# Designing a minibinder against a bacterial HTH HARE-type domain

The starting design is a helical, 74-residue minibinder that lays its first helix against a bacterial HTH HARE-type domain-containing protein. The target sequence may be just one domain of that protein. All structures and binding effects here are computed, not measured.

Target sequence: MKERTIAEAAVEVLKAAKEPMTAAEITQVILDKGLYEFNTKDQVGMVRRAIARRCEGYTRKDSLPQKEFSKTSDGKFHLKK

Starting design: SDEYLYELIEQRFSNKSDLEQNDKAKMLFREFAKEFIKKIKKEGVKPKDYKKVVDKDFDKELKKFEKKYGINLQ

Co-folded model of the target and the binder:
């Protein structure tokens, strides 16, 4: 069993997407494709937080150095250019 | 990686506390996760077993953390 992170699953979803997606949309694709096995009722929240930690411009204390995502002004996510 | 283990712990914690609206809960989760991850790695648990160990030990470890620091994370 592969120990894939949520961020890695989100990258896979966004690689296939041609436009930015909300955390809810990304979560649904993760579930539909079985890219991550969730053990929580807060699936969308988990996805949002995992993406945010690796998102450009995010400076909270849980920020991670490997920035893989960007956020549009309307709150959607896409891969960092 | 530690991120995968962190996510496993965060999922269990998110069922017990609102991580979106409570900065104190977020801070306490980070400290709990650090201690739990450190323990799991010290015990030599391999990545393939992380989910099983977290699922088994989470409630016990959280109670120890709360008692040790005199806090309620729930």
């Amino acid at each position: 069993m592969k120990e894939r992170t949520i961020a890695e699953a989100a990258v896979e979803v966004l690689k296939a997407a041609k436009e930015p997606m909300t955390a809810a949309e990304i979560t649904q694709v993760i579930l539909d494709k079985g890219l991550y096995e969730f053990n929580t009722k807060d699936q969308v929240g988990m996805v949002r937080r995992a993406i945010a930690r690796r998102c450009e411009g995010y400076t909270r204390k849980d920020s991670l150095p490997q920035k893989e995502f960007s956020k549009t002004s309307d709150g959607k996510f896409h891969l960092k250019k | 990686s530690d991120e995968y283990l962190y996510e496993l712990i965060e999922q269990r914690f998110s069922n017990k506390s609102d991580l979106e609206q409570n900065d104190k809960a977020k801070m306490l989760f980070r400290e709990f996760a650090k201690e739990f991850i450190k323990k799991i790695k010290k015990e030599g648990v391999k990545p393939k077993d992380y989910k099983k160990v977290v699922d088994k030990d989470f409630d016990k470890e959280l109670k120890k953390f709360e008692k040790k620091y005199g806090i309620n994370l729930q």

On binder helix 1, E3 forms a salt bridge with target R54, and E10 pairs with target R49 and R53. Binder E7 and Q11 hydrogen bond to the target backbone and to target Y36. The loop that follows meets target residues N39 to K41, while binder L19 and E20 in helix 2 rest against target R49. In helix 3, binder K26 lies near target R60.

## 1. K48T

Binder K48, in helix 4, only grazes target E3. The mutant ranks about level with the start, which remains the working design. T48 hydrogen bonds to target E3 through backbone, but this peripheral contact seems to add little.

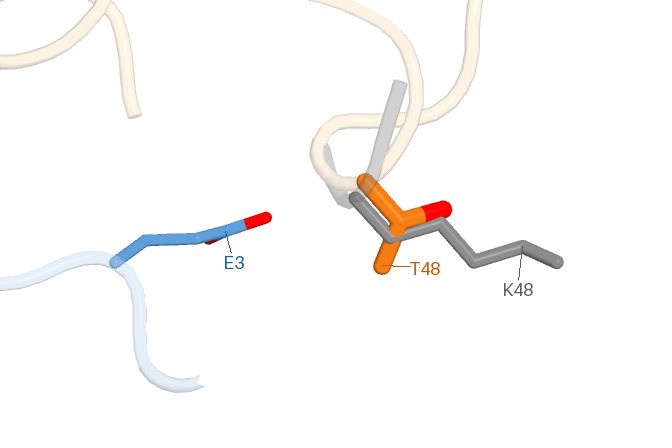
K48T beside target E3, with the old side chain in gray, the new one in orange and the target in blue. Dashes in these pictures mark polar contacts in a single prediction; only those that persist from model to model count as bonds in the text.

## 2. L8N

Binder L8 lies in helix 1 but has no consistent target contact. Predicted binding is essentially unchanged with asparagine. N8 finds no partner either, which probably explains the tolerance. Nearby, binder S14 gains packing with target D42, and binder Q11 loses its packing with target Y36.

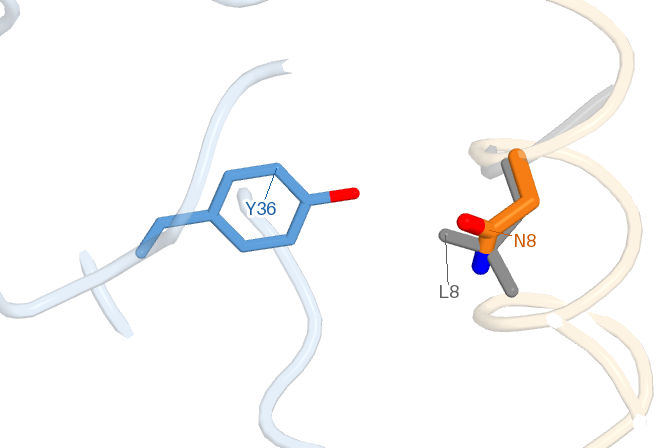
L8N shown with target Y36.

## 3. E7R

Binder E7, in helix 1, sits against target T5 and I6 and hydrogen bonds to the I6 backbone and to target Y36. Arginine is predicted to weaken binding greatly, and the mutant cannot be placed reliably. A carboxylate suits the exposed backbone NH groups at the start of a target helix. Arginine's side chain cannot accept such a bond, and its charge may also be repelled by nearby target arginines.

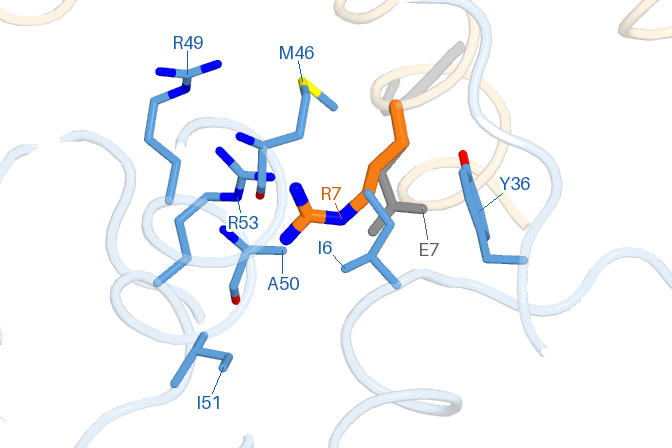
E7R overlaid on the working design's pose, with target I6, Y36, M46, R49 and R53.

## 4. R12A

Binder R12, in helix 1, brushes target N39. Trimming it to alanine leaves the ranking much the same. A12 has no lasting target contact, suggesting that the long side chain contributes little to the interface.

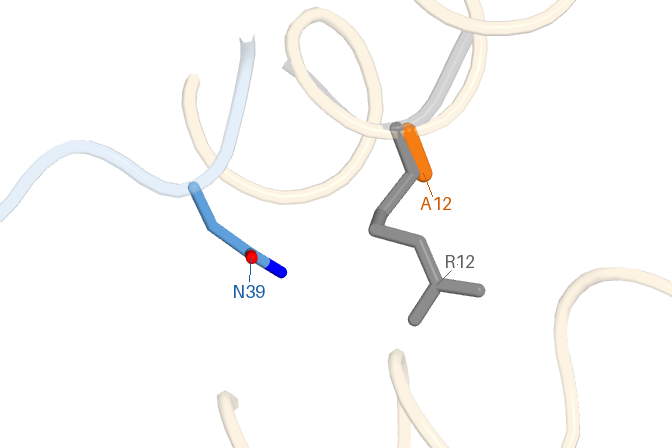
R12A next to target N39.

## 5. E10D

Binder E10, in helix 1, lies against target M46 and forms salt bridges with target R49 and R53. The aspartate mutant is expected to be a weaker binder. D10 keeps target M46 and R49, but loses R53 and sits near the like charge of target D42. Glutamate's extra methylene probably supplies the reach needed to span the arginines.

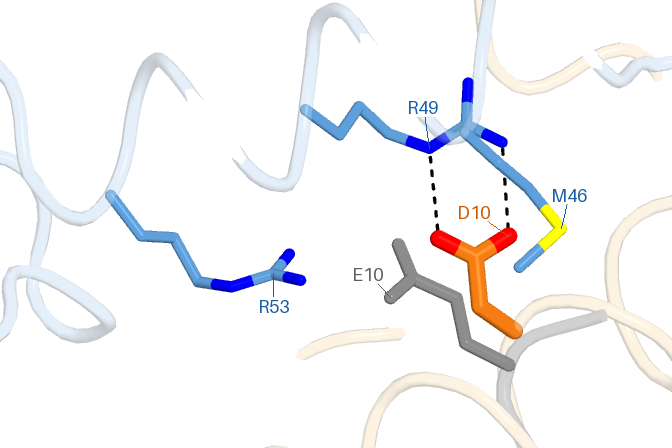
E10D among target M46, R49 and R53.

## 6. Y4E and N15S

Binder Y4, in helix 1, leans on target E3. Binder N15, in the loop, hydrogen bonds to target T40 and to the backbone of target N39 and K41. Together the substitutions rank lower. E4 only skims target E3 and T5, and S15 scarcely reaches target T40. Lost aromatic packing, lost hydrogen bonds or both could be responsible.

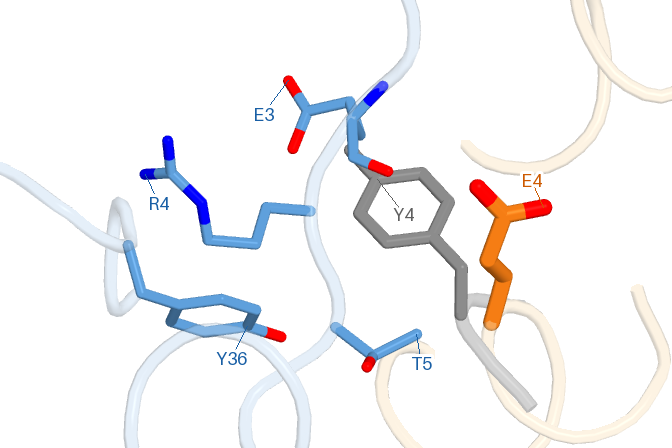
Y4E with target E3, R4, T5 and Y36.

## 7. L8F and K51Y

Binder L8 has no regular partner on the target, and binder K51, in helix 4, lightly touches target E37. This pair is predicted to weaken binding. F8 just grazes target Y36, while Y51 makes no sustained contact. Neither ring gains much, but the contacts do not clearly explain the decline.

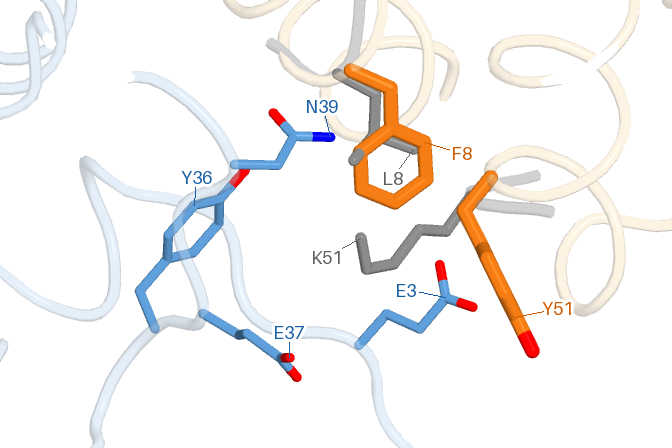
L8F and K51Y with target E3, Y36, E37 and N39.

## 8. Q11W

Binder Q11, in helix 1, nestles among target Y36, N39, T40 and M46, hydrogen bonding to Y36 and the N39 backbone. The mutant ranks far lower, and its bound arrangement is uncertain. Glutamine's amide can both donate and accept hydrogen bonds. Tryptophan cannot reproduce that pattern and is probably too bulky for the site.

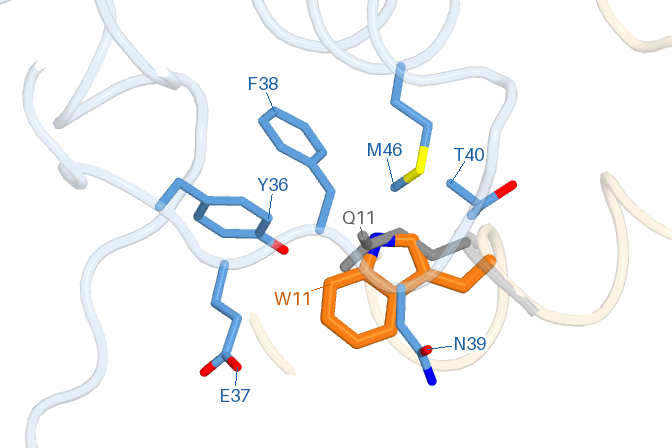
Q11W with target Y36 through T40 and M46.

## 9. E7F

Phenylalanine replaces binder E7, the partner of target Y36 and the target I6 backbone. A much weaker binder is expected, and no dependable pose emerges. The ring offers surface for packing but no comparable hydrogen bond acceptor, which is the likely problem.

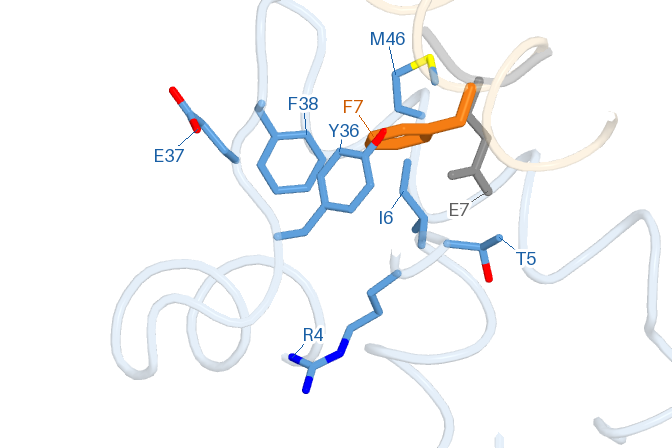
E7F overlaid on the working design's pose, with target T5, I6, Y36, F38 and M46.

## 10. R30Y

Binder R30, in helix 3, makes only glancing contact with target K61 and D62. Tyrosine is predicted to strengthen binding greatly, and this mutant becomes the working design.

Y30 lies against target K61 and D62 and hydrogen bonds to the K61 backbone. Elsewhere, binder E3, S14 and E20 gain packing with target L64, D42 and G45, respectively. A neutral ring probably settles on this loop more easily than a positive side chain, given the charges of target R60 and K61.

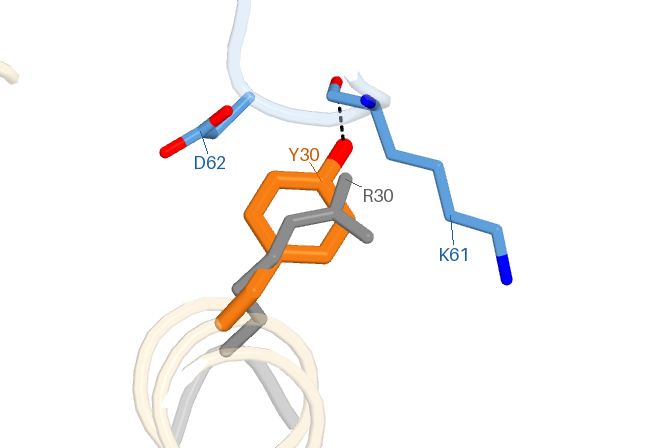
R30Y beside target K61 and D62.

## 11. L19R

Binder L19, in helix 2, rests on target R49. With arginine here, the mutant ranks far below the working design. R19 holds no steady contact, and binder Q11, S14 and E20 each lose some packing. Leucine likely covers the nonpolar stem of target R49, whereas another arginine would be repelled by its charge.

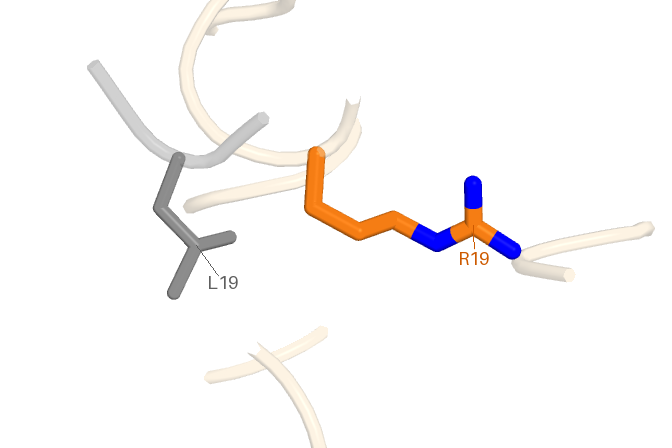
L19R, with the earlier binder overlaid on the mutant's pose.

## 12. E7D and M27E

Binder E7 hydrogen bonds to target Y36 and the target I6 backbone, while binder M27, in helix 3, brushes target R60 and K61. Predicted binding hardly moves, so neither substitution is kept.

D7 retains the backbone bond, gives up target T5 and Y36, and forms a salt bridge with target R53. E27 pairs with target K61, while binder S14 and N15 lose their hydrogen bonds to target T40. The gains and losses may roughly cancel.

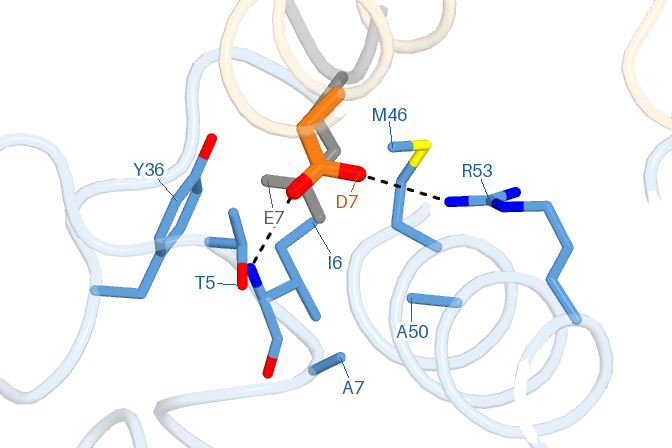
E7D with target T5, I6, Y36 and R53.

## 13. N15D

In the working design, binder loop residue N15 hydrogen bonds to target T40. Aspartate ranks about the same and is not carried forward. D15 keeps that bond, packs against T40 and bonds to the target K61 backbone. Its similar shape seems to let it fill asparagine's role, with no evident benefit from the charge.

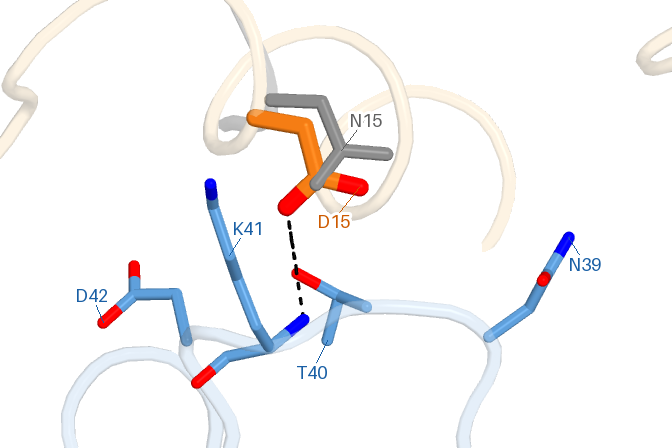
N15D alongside target N39, T40, K41 and D42.

## 14. E20G and M27E

Binder E20, in helix 2, touches target G45 and forms salt bridges with target R48 and R49. Binder M27 skims target R60 and K61. The mutant is expected to be a weaker binder. G20 hardly reaches target R49, although E27 again pairs with target K61. The lost arginine bridges and glycine's low helix propensity are plausible causes, but neither substitution is tested alone.

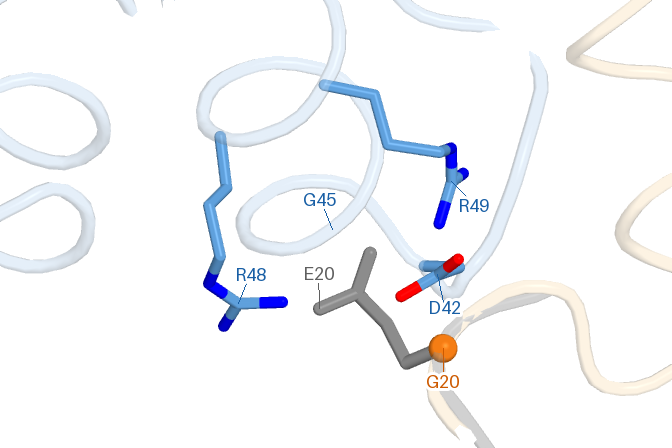
E20G with target D42, G45, R48 and R49.

## 15. E7L

Leucine takes the place of binder E7, which packs against target T5, I6 and Y36 and hydrogen bonds to I6 and Y36. The substitution is predicted to weaken binding sharply, leaving no trustworthy pose. Leucine is close to glutamate in size, so the missing carboxylate looks like the common thread with E7R and E7F.

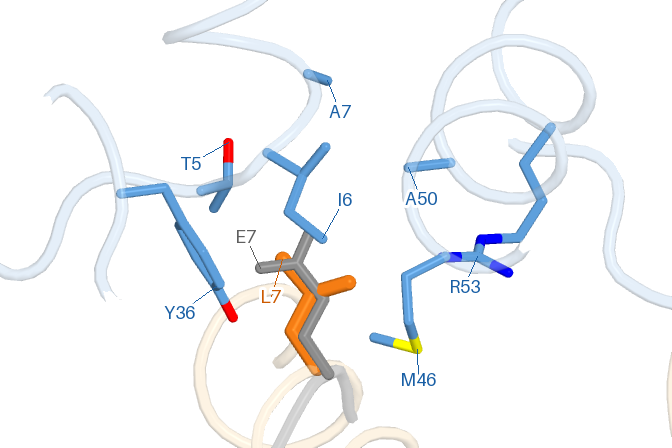
E7L overlaid on the working design's pose, with target T5, I6, Y36 and R53.

## 16. K26F and Y30V

In helix 3, binder K26 sits close to the like charge of target R60. Binder Y30 lies on target K61 and D62 and bonds to the K61 backbone. The double mutant ranks higher and becomes the working design.

F26 spreads across target R60, K61 and D62, while V30 still touches K61 but lacks the hydrogen bond. Binder K16 takes over contacts with target T40 and D42 from binder S14 and N15. Relieving charge repulsion while keeping a ring against the target loop may explain the gain, though the two substitutions' contributions cannot be separated.

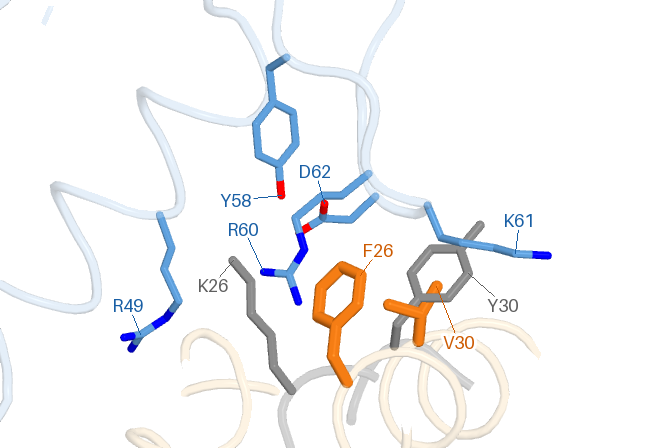
K26F and Y30V with target R49, Y58, R60, K61 and D62.

## 17. E7D

Binder E7, still bonded to target Y36 and the target I6 backbone, is now shortened with no accompanying substitution. The ranking shows no clear change, and glutamate stays. D7 again keeps target I6 and trades T5 and Y36 for a salt bridge with target R53. Either acid apparently satisfies the backbone site.

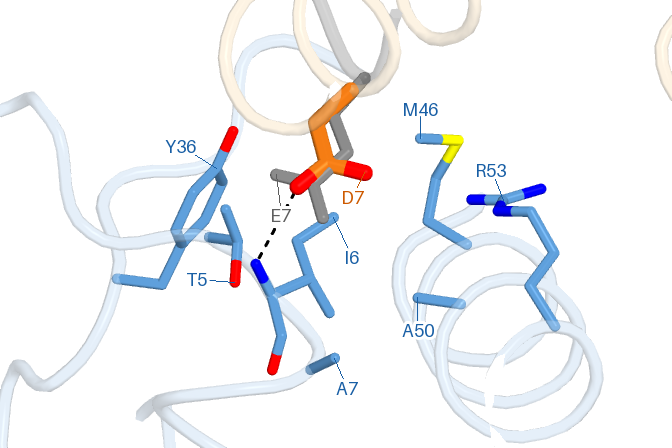
E7D near target I6, A7, Y36, A50 and R53.

## 18. E7D and E20D

Binder E7 engages target T5, I6 and Y36, while binder E20 bridges target R48 and R49 and packs against R49. Shortening both is predicted to weaken binding.

D7 behaves as before. D20 keeps its salt bridges, but loses the packing and lies near negatively charged target D42. Since E7D alone makes little difference to this same design, E20D is the likelier cause, by itself or in combination.

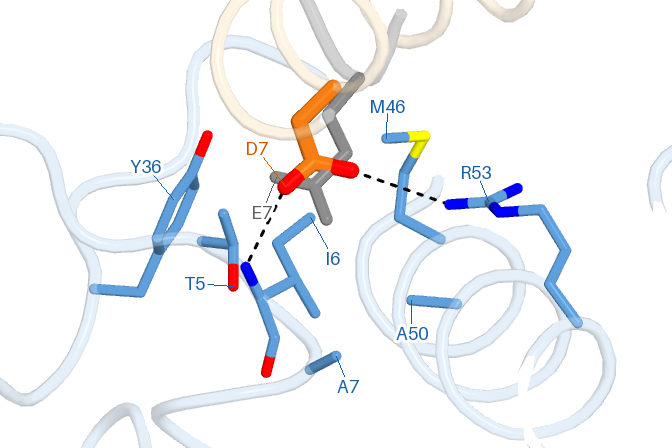
E7D in the double mutant, with target T5, I6, Y36 and R53.

## 19. N15D and D23E

Binder N15 now has no persistent target contact, and binder D23, in helix 3, forms a salt bridge with target R60. This mutant ranks lower than the working design.

E23 keeps the bridge. D15 hydrogen bonds to target T40 and the target K61-distant loop backbone at K41, while binder K16 loses target T40 and D42 and binder E10 loses packing with target R49. D15 may compete with K16, or the longer E23 may shift helix 3, but the contacts do not settle the cause.

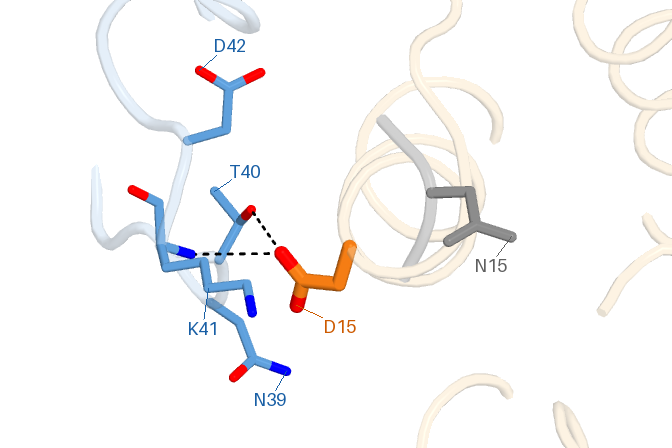
N15D with target N39 through D42, the earlier binder overlaid on the mutant's pose.

## The final design

The best design is mutant 16, which differs from the start by K26F and R30V. It ranks far higher than the starting design, and its interface is predicted with confidence.

Final sequence: SDEYLYELIEQRFSNKSDLEQNDKAFMLFVEFAKEFIKKIKKEGVKPKDYKKVVDKDFDKELKKFEKKYGINLQ

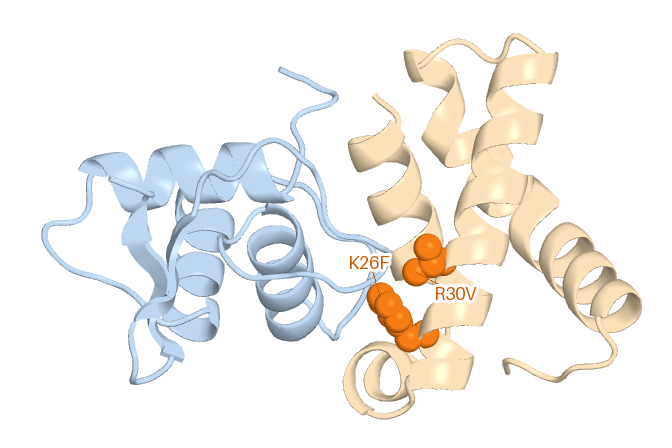
The final complex, with the target in pale blue, the binder in pale orange and the K26F and R30V side chains as orange spheres.

## What this target wants from a binder

The predictions favor a closely fitted polar center on binder helix 1. Position 7 needs a carboxylate, from glutamate or aspartate, facing the target I6 backbone. Glutamine at binder position 11 suits target Y36 and the N39 backbone. Arginine, phenylalanine or leucine at 7, and tryptophan at 11, carry large predicted penalties.

Around target R48, R49 and R53, the predictions favor glutamates at binder positions 10 and 20, with leucine at 19. Avoid a positive charge at 19. Mutants that shorten the side chain at 10 or 20 also rank lower, although position 20 is changed only in pairs.

The predicted gains come from binder helix 3, opposite the target loop from R60 to D62. Neutral packing side chains are favored there over the original basic ones: tyrosine at 30 or, better still, phenylalanine at 26 with valine at 30. The single substitutions at binder positions 8, 12, 15 and 48 make little predicted difference.